Scientist: The target is bacterial dihydroorotate dehydrogenase B (NAD(+)), electron transfer subunit.

Target sequence: MYDFEVASNDAVGEKVYRLVMRSPELASELRPGQFMNVAVPGDASHIVRLPFSFASTDPEAGTVELIYAVVGEGTRRLSEMPAGSTSTVVGPCGNGWDVKPGGRALAVAGGVGAPPVIAAARALAEAGREVDVVLGAQTKSRLWGEDDARALGAGEVVVTTDDGSYGMRGFTTQAMEALLARHEYDLVVTCGPAVMMAGVARLAEGAGVACQASLERMMTCGFGACSTCNVAMRAGGYKSCCMDGPVFDASEVAW

Starting minibinder: MEEHKEKLEVKAASFLPVFLEMSDEQMRPFFREMIGEYVFDNDLEYNDEVEEFVEELIEEVRRSR

Predicted starting complex, target first:
């Protein structure tokens, strides 16, 4: 467990915030696809810990960048923490992306799944892969990560919006189909809404391409106490998202 | 609510190949998540009408088989 200081905490889209945490130890220890449990002050005497993935780290500055959506009371209170305020964080937690050199990779993210996917895409590009990125959101004001995807040197960056307000009108799986028709990939990484990840996994399996999925959105407690983040396995049985994941081989998941 | 249902039906249809491989029990949490996210993002109320719509979408998938 580490202390952190809020360096900044700003809206970057509709209900989408960027939190920069100053925590030197955590910044040097986090690996792509891992998560952290952030303590958020409560109204009364309760402090709530919420699991978050990260978008990037800067070990030299001692900072961790989170992108999150306000989806309830805990994230609302998080969004109200001003610069200079402090709290605690538990991490690194979980098993991150399996990053290896190889052929062309495809990264597919929806909504607040973009941070861990951008982190994966950056690590895969640093490992020498060509990387294409698909980023989806319901509408432009909820989109995050396009600039980061282009800055890491991605080959193709495709943005989809459900309403067509920016980029391609449609869904990430439609953009994925088009890219699969144009390129040969040996890895897909994905994080986003469960139905999107199930669709990505189906398309990857059909193309004979290995797929890693981060199921972090299924987490509640982030440390195994609540037992609500059980992931059904195709071979039978269950694994814990927060203890065994959050990143899984998508072919092993019962979607 | 009718214009919102229309948008959600289009979204559900784009994932039909995924849902066709699922039981009703498997589909229900997927539809609840998809519709719940939409409801929250559009400042709507998650109520019994929304739950009824979840079951309507499941029935539509079943009819597509």

Colleague: All structures and outcomes here are computed predictions, not measurements.

Scientist: Does Glu21Leu give this binder better predicted affinity than the starting sequence has?

Colleague: No, poorer affinity is predicted. Glu21, in the binder's first helix, forms a salt bridge with target Arg202. Leucine cannot pair with that charge, and a greasy side chain may be unwelcome beside it. The variant has no reliable bound structure, so that is only an inference.

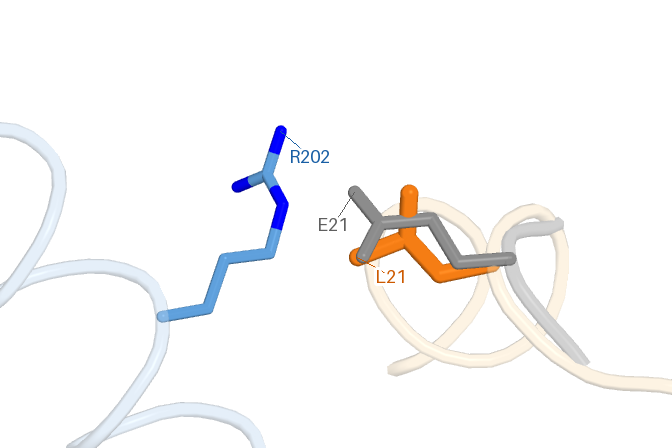
Glu21Leu overlaid on the earlier pose near target Arg202, with the old side chain gray, the new one orange and target residues blue. These views use one predicted model apiece and draw its polar contacts as dashes; the description keeps to bonds found in a majority of the models.

Scientist: Does Gln26Leu reduce binding?

Colleague: Yes, it reduces predicted binding, so the starting design remains the parent sequence. Gln26, in the second helix, hydrogen-bonds to the backbone of target Trp255. The variant cannot be placed with confidence, but leucine's side chain has no way to make that bond, which may explain the drop.

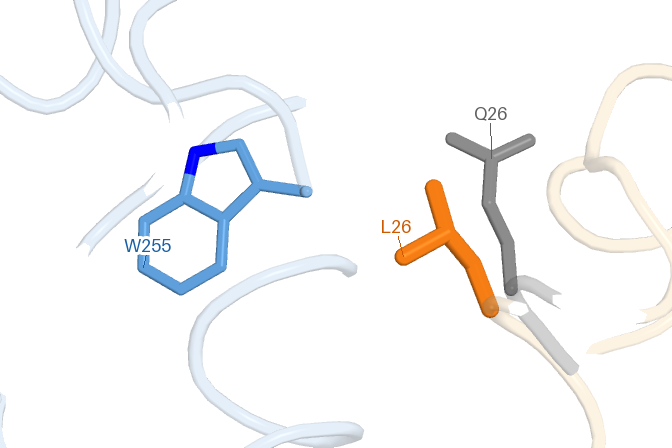
Gln26Leu overlaid on the earlier pose, with target Trp255.

Scientist: Does Phe30Tyr favor binding or disfavor it?

Colleague: It favors it in the prediction, and joins the parent sequence. Both rings rest against target Ala194, Val195, Ala198 and Trp255 from the second helix. Tyrosine adds a hydroxyl without gaining a partner, and binder Phe40 loses touch with target Val70, so the contacts don't explain the gain.

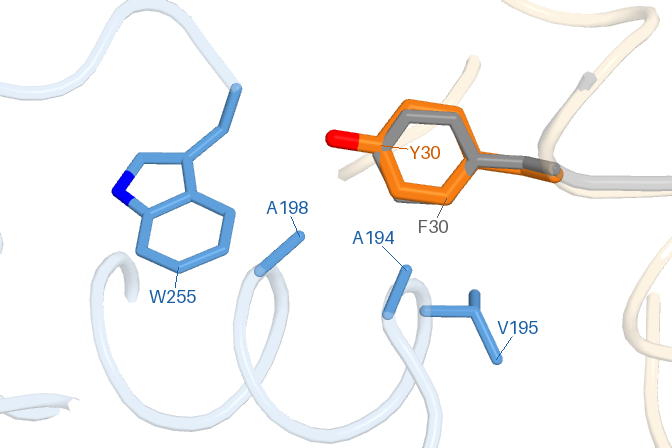
Phe30Tyr with target Ala194, Val195, Ala198 and Trp255.

Scientist: Does Pro17Val improve complementarity at the interface?

Colleague: No, modelled binding worsens greatly. Pro17 lies against target Arg202, while the valine variant finds no dependable placement. Proline restricts the backbone and can bend a helix, so it may give the first helix a shape that suits this surface.

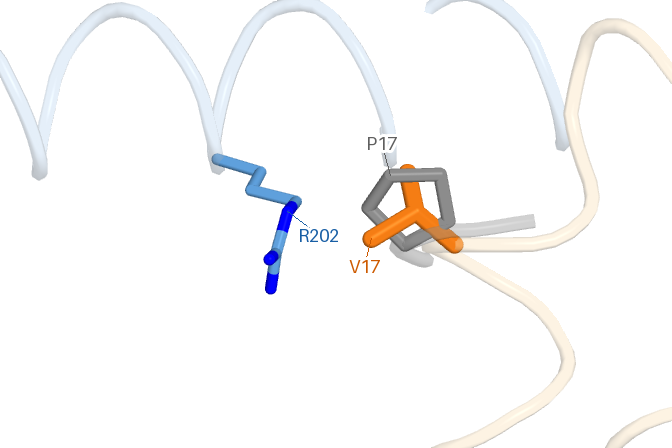
Pro17Val with target Arg202.

Scientist: Is the Phe15Gln variant predicted to bind less well than the parent sequence?

Colleague: Yes, much weaker binding is predicted. Phe15, in the first helix, covers target Thr173, Val195 and Met196. Where glutamine would sit is uncertain, but a flexible, polar side chain is probably a poor substitute for a broad ring on this largely nonpolar patch.

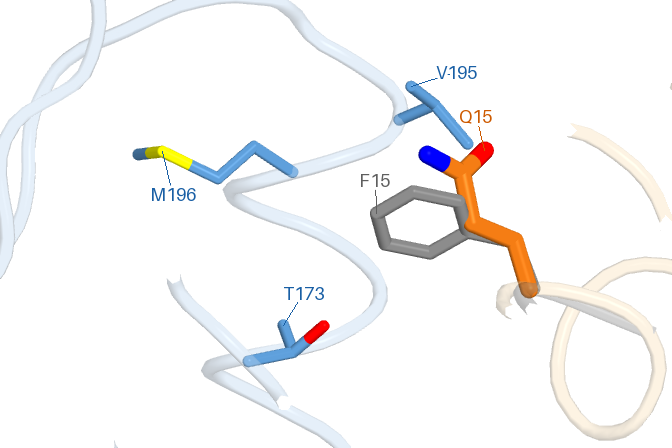
Phe15Gln overlaid on the earlier pose, with target Thr173, Val195 and Met196.

Scientist: Glu33Trp: good idea or bad idea for binding?

Colleague: Bad idea; predicted binding drops sharply. Glu33, in the second helix, touches target Pro193 and Ala194 and hydrogen-bonds to the Ala194 backbone. No trustworthy complex emerges with tryptophan, whose bulky ring probably cannot reproduce that close polar fit.

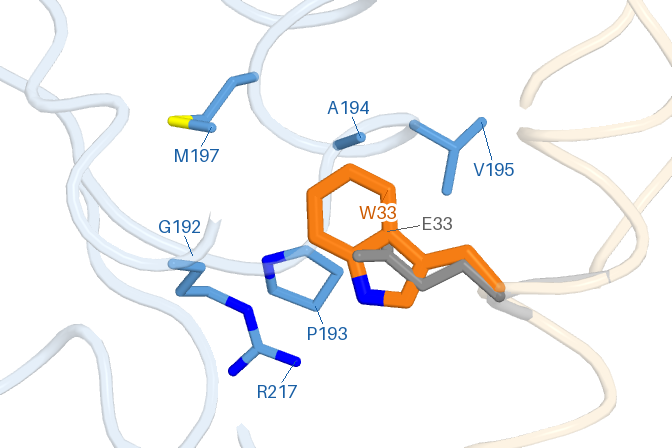
Glu33Trp overlaid on the earlier pose, with target Gly192, Pro193, Ala194, Val195, Met197 and Arg217.

Scientist: Does Phe19Ile give better modelled affinity than the parent sequence has?

Colleague: No, far poorer affinity is predicted. Phe19, in the first helix, leans on target Val195, and the variant's contacts are unresolved. Isoleucine is hydrophobic too, so the ring's reach or flat shape seems to matter.

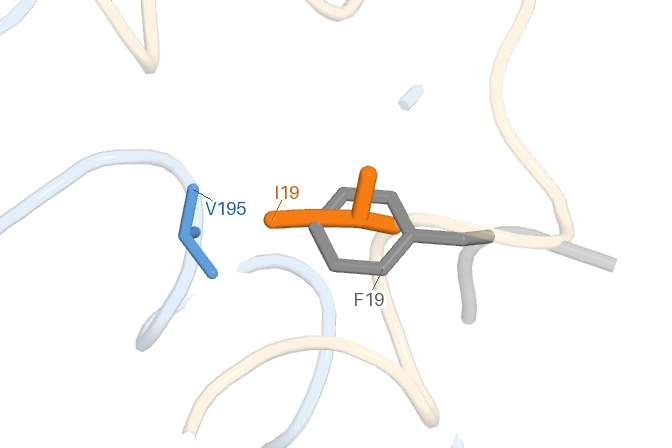
Phe19Ile with target Val195.

Scientist: Does Ser14His reduce binding?

Colleague: No, it greatly increases computed binding and is carried forward. Ser14, in the first helix, touches only target Phe171. Histidine keeps that contact, reaches target Gln174 and hydrogen-bonds to target Thr173. A ring with polar nitrogens plausibly suits this mix of aromatic and polar neighbors. Elsewhere, binder Tyr38 now meets target Gln138.

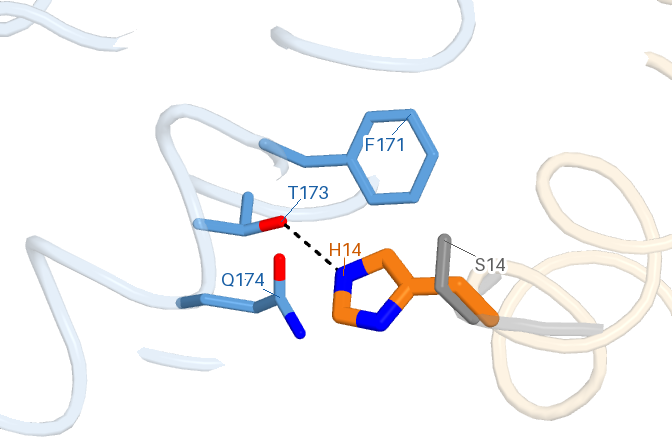
Ser14His with target Phe171, Thr173 and Gln174.

Scientist: Does Glu37Asp favor binding or disfavor it?

Colleague: It is predicted to favor it, and enters the parent sequence. This second-helix acid keeps its salt bridge with target Arg217 but gives up contact with target Pro193, while binder Glu33 settles against Arg217. The shorter side chain may let both acids fit better around the arginine.

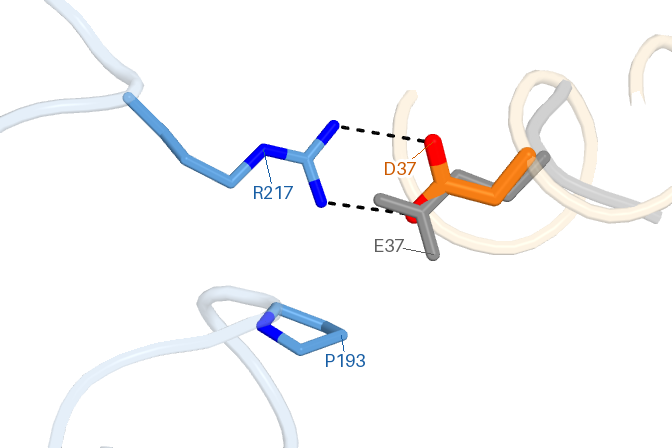
Glu37Asp with target Pro193 and Arg217.

Scientist: Does Glu33Tyr improve complementarity with the target?

Colleague: No, predicted binding becomes far worse. Binder Glu33 now touches target Pro193, Ala194 and Arg217, with a hydrogen bond to the Ala194 backbone and a salt bridge to Arg217. Tyrosine, like tryptophan, leaves the binding arrangement uncertain, suggesting that large, uncharged rings don't suit this site.

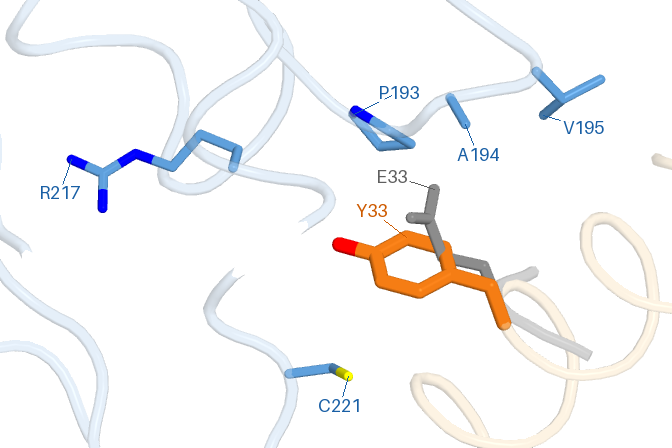
Glu33Tyr with target Pro193, Ala194, Val195, Arg217 and Cys221.

Scientist: Is weaker binding predicted for Phe40Ile?

Colleague: No, comparable binding is expected, and Phe40 stays. Near the end of the second helix, its ring contacts target Lys15, Val70 and Val71. Isoleucine retains the Val71 contact and the hydrogen bond from the binder's backbone to Lys15. That bond needs no particular side chain, which may explain the tolerance.

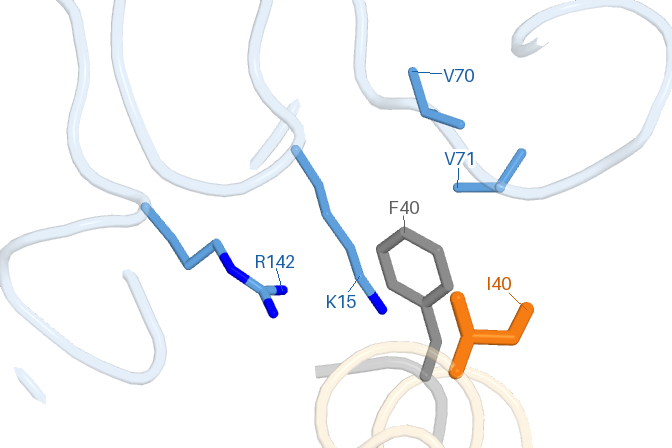
Phe40Ile with target Lys15, Val70, Val71 and Arg142.

Scientist: Glu3Lys + Lys7Arg + Glu9Arg + Phe15Tyr: good idea or bad idea?

Colleague: Good idea; predicted affinity rises, and all four first-helix replacements are kept. Positions 3, 7 and 9 make no lasting contact with the target before or after, though the binder's net charge becomes less negative. Tyr15 covers target Thr173, Val195 and Met196 as phenylalanine does, and binder Tyr30 loses contact with target Ala198. The contacts offer no clear explanation, and no single replacement can take the credit.

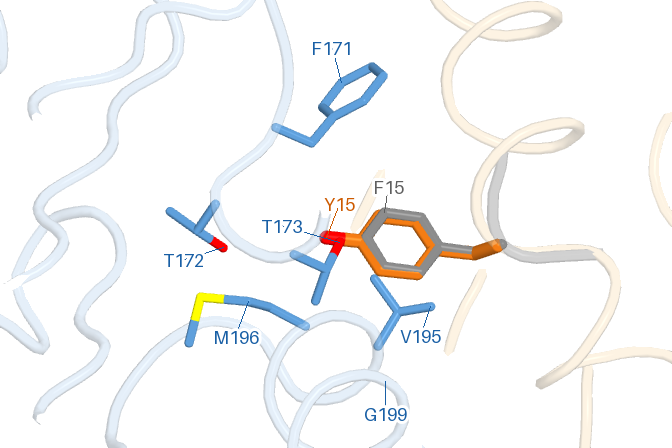
Phe15Tyr with target Phe171, Thr172, Thr173, Val195, Met196 and Gly199.

Scientist: Does Glu21Pro give better computed affinity than this parent sequence has?

Colleague: No, about equal affinity is predicted, so it isn't kept. Binder Glu21 now only grazes target Arg202, and proline makes no consistent contact. With the earlier salt bridge already gone, there may be little left to lose.

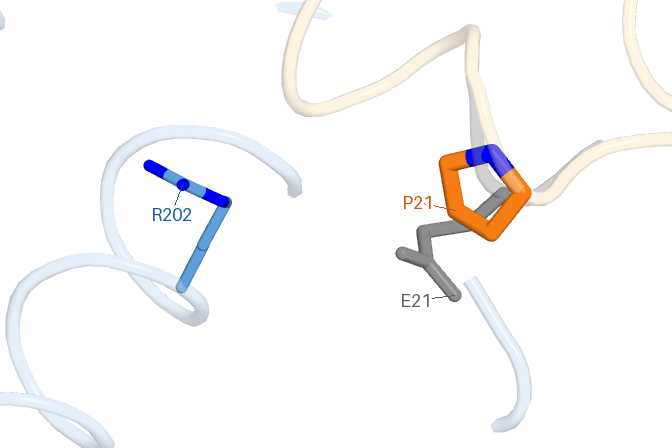
Glu21Pro with target Arg202.

Scientist: Does Glu21Asp reduce binding?

Colleague: No, modelled binding holds, and Glu21 stays. The shorter acid has no stable contact with target Arg202. Elsewhere, binder Met34 meets target Val195 and binder Asn42 hydrogen-bonds to target Gln138, without evident net benefit.

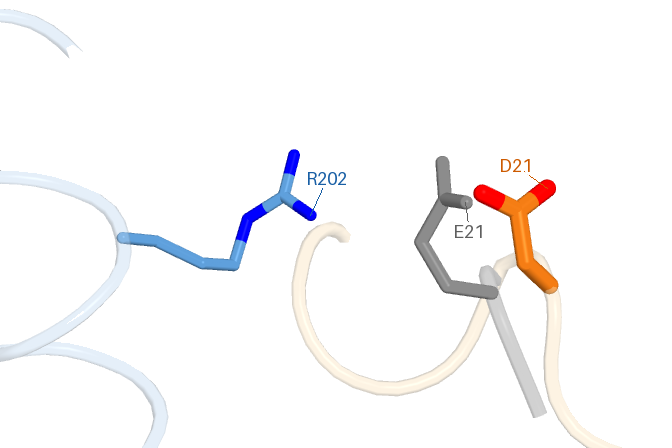
Glu21Asp with target Arg202.

Scientist: Does Asp41Gln favor binding or disfavor it?

Colleague: Neither, it seems from the prediction, so Asp41 remains. Both residues touch target Gln138 and Arg142 from the second helix, and both hydrogen-bond to Arg142 through their own backbone. Glutamine trades the salt bridge with Arg142 for another hydrogen bond, which may compensate, although binder Tyr38 slips off target Gln138.

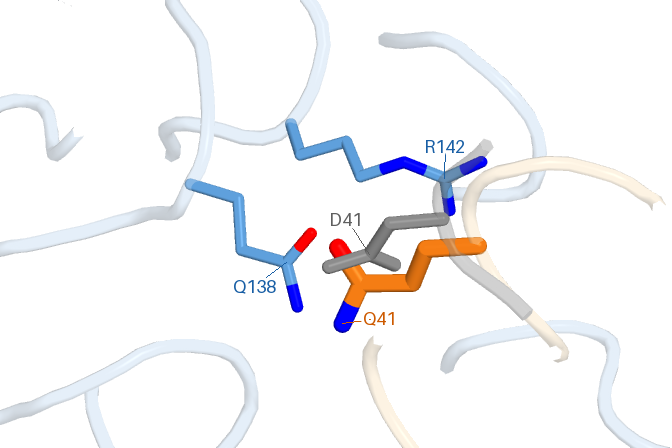
Asp41Gln with target Gln138 and Arg142.

Scientist: Does Tyr30Phe + Glu33Gln + Tyr38Phe + Asn42Arg improve complementarity?

Colleague: No, predicted binding worsens greatly, and these second-helix replacements are dropped. Phe30 keeps tyrosine's contacts and regains target Ala198. Gln33 still bonds to the backbone of target Ala194 and touches target Arg217, but loses the salt bridge. Phe38 draws back to the edge of target Gln138, while Arg42 hydrogen-bonds to that residue, which Asn42 only brushes. Losing the charge at 33 and undoing the favorable Tyr30 are plausible causes, but this trial cannot separate the four.

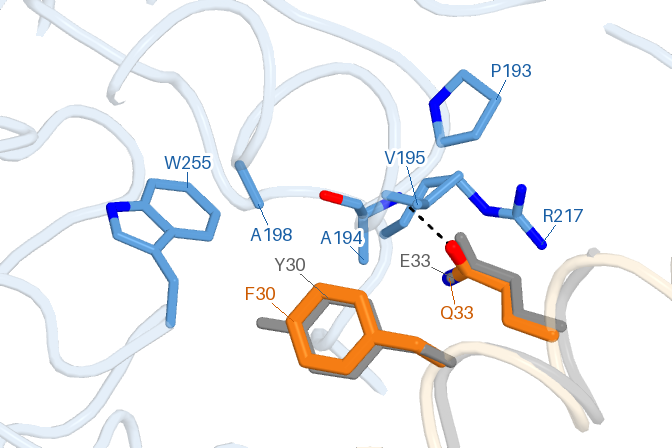
Tyr30Phe + Glu33Gln with target Pro193, Ala194, Val195, Ala198, Arg217 and Trp255.

Scientist: Which design comes out best overall?

Colleague: The one carrying Glu3Lys + Lys7Arg + Glu9Arg + Ser14His + Phe15Tyr + Phe30Tyr + Glu37Asp. It is predicted to bind far better than the start, with a confidently modelled interface.

Its sequence is: MEKHKERLRVKAAHYLPVFLEMSDEQMRPYFREMIGDYVFDNDLEYNDEVEEFVEELIEEVRRSR

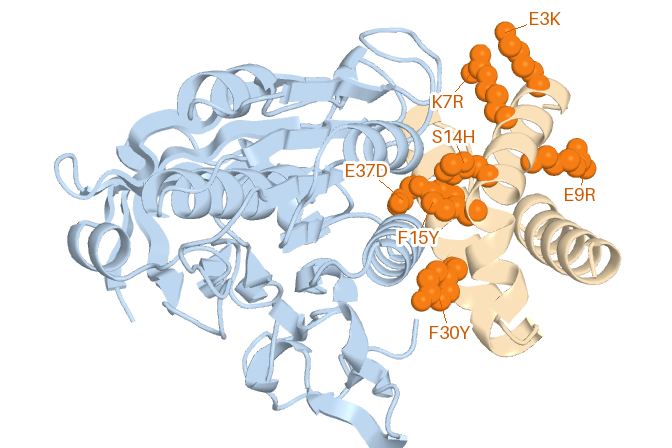
The whole final complex, with the target pale blue, the binder pale orange and side chains that differ from the start as orange spheres.

Scientist: What does this target want from a binder?

Colleague: The predictions favor aromatic rings around target Val195: tyrosine or phenylalanine at binder position 15, phenylalanine at 19 and preferably tyrosine at 30. They also favor histidine at 14, against target Phe171, Thr173 and Gln174, and proline at 17, beside target Arg202.

Around that core they favor paired charges. Binder Glu33 and Asp37 engage target Arg217, binder Lys11 pairs with target Asp162, and binder Asp43 with target Lys15. There is more freedom at binder position 40, which accepts isoleucine, at 41, which accepts glutamine, and at 21, which accepts proline or aspartate once its salt bridge has faded.

They argue against large rings at 33, giving up the rings at 15 or 19, valine at 17, and leucine at 21 or 26 where it displaces a polar contact.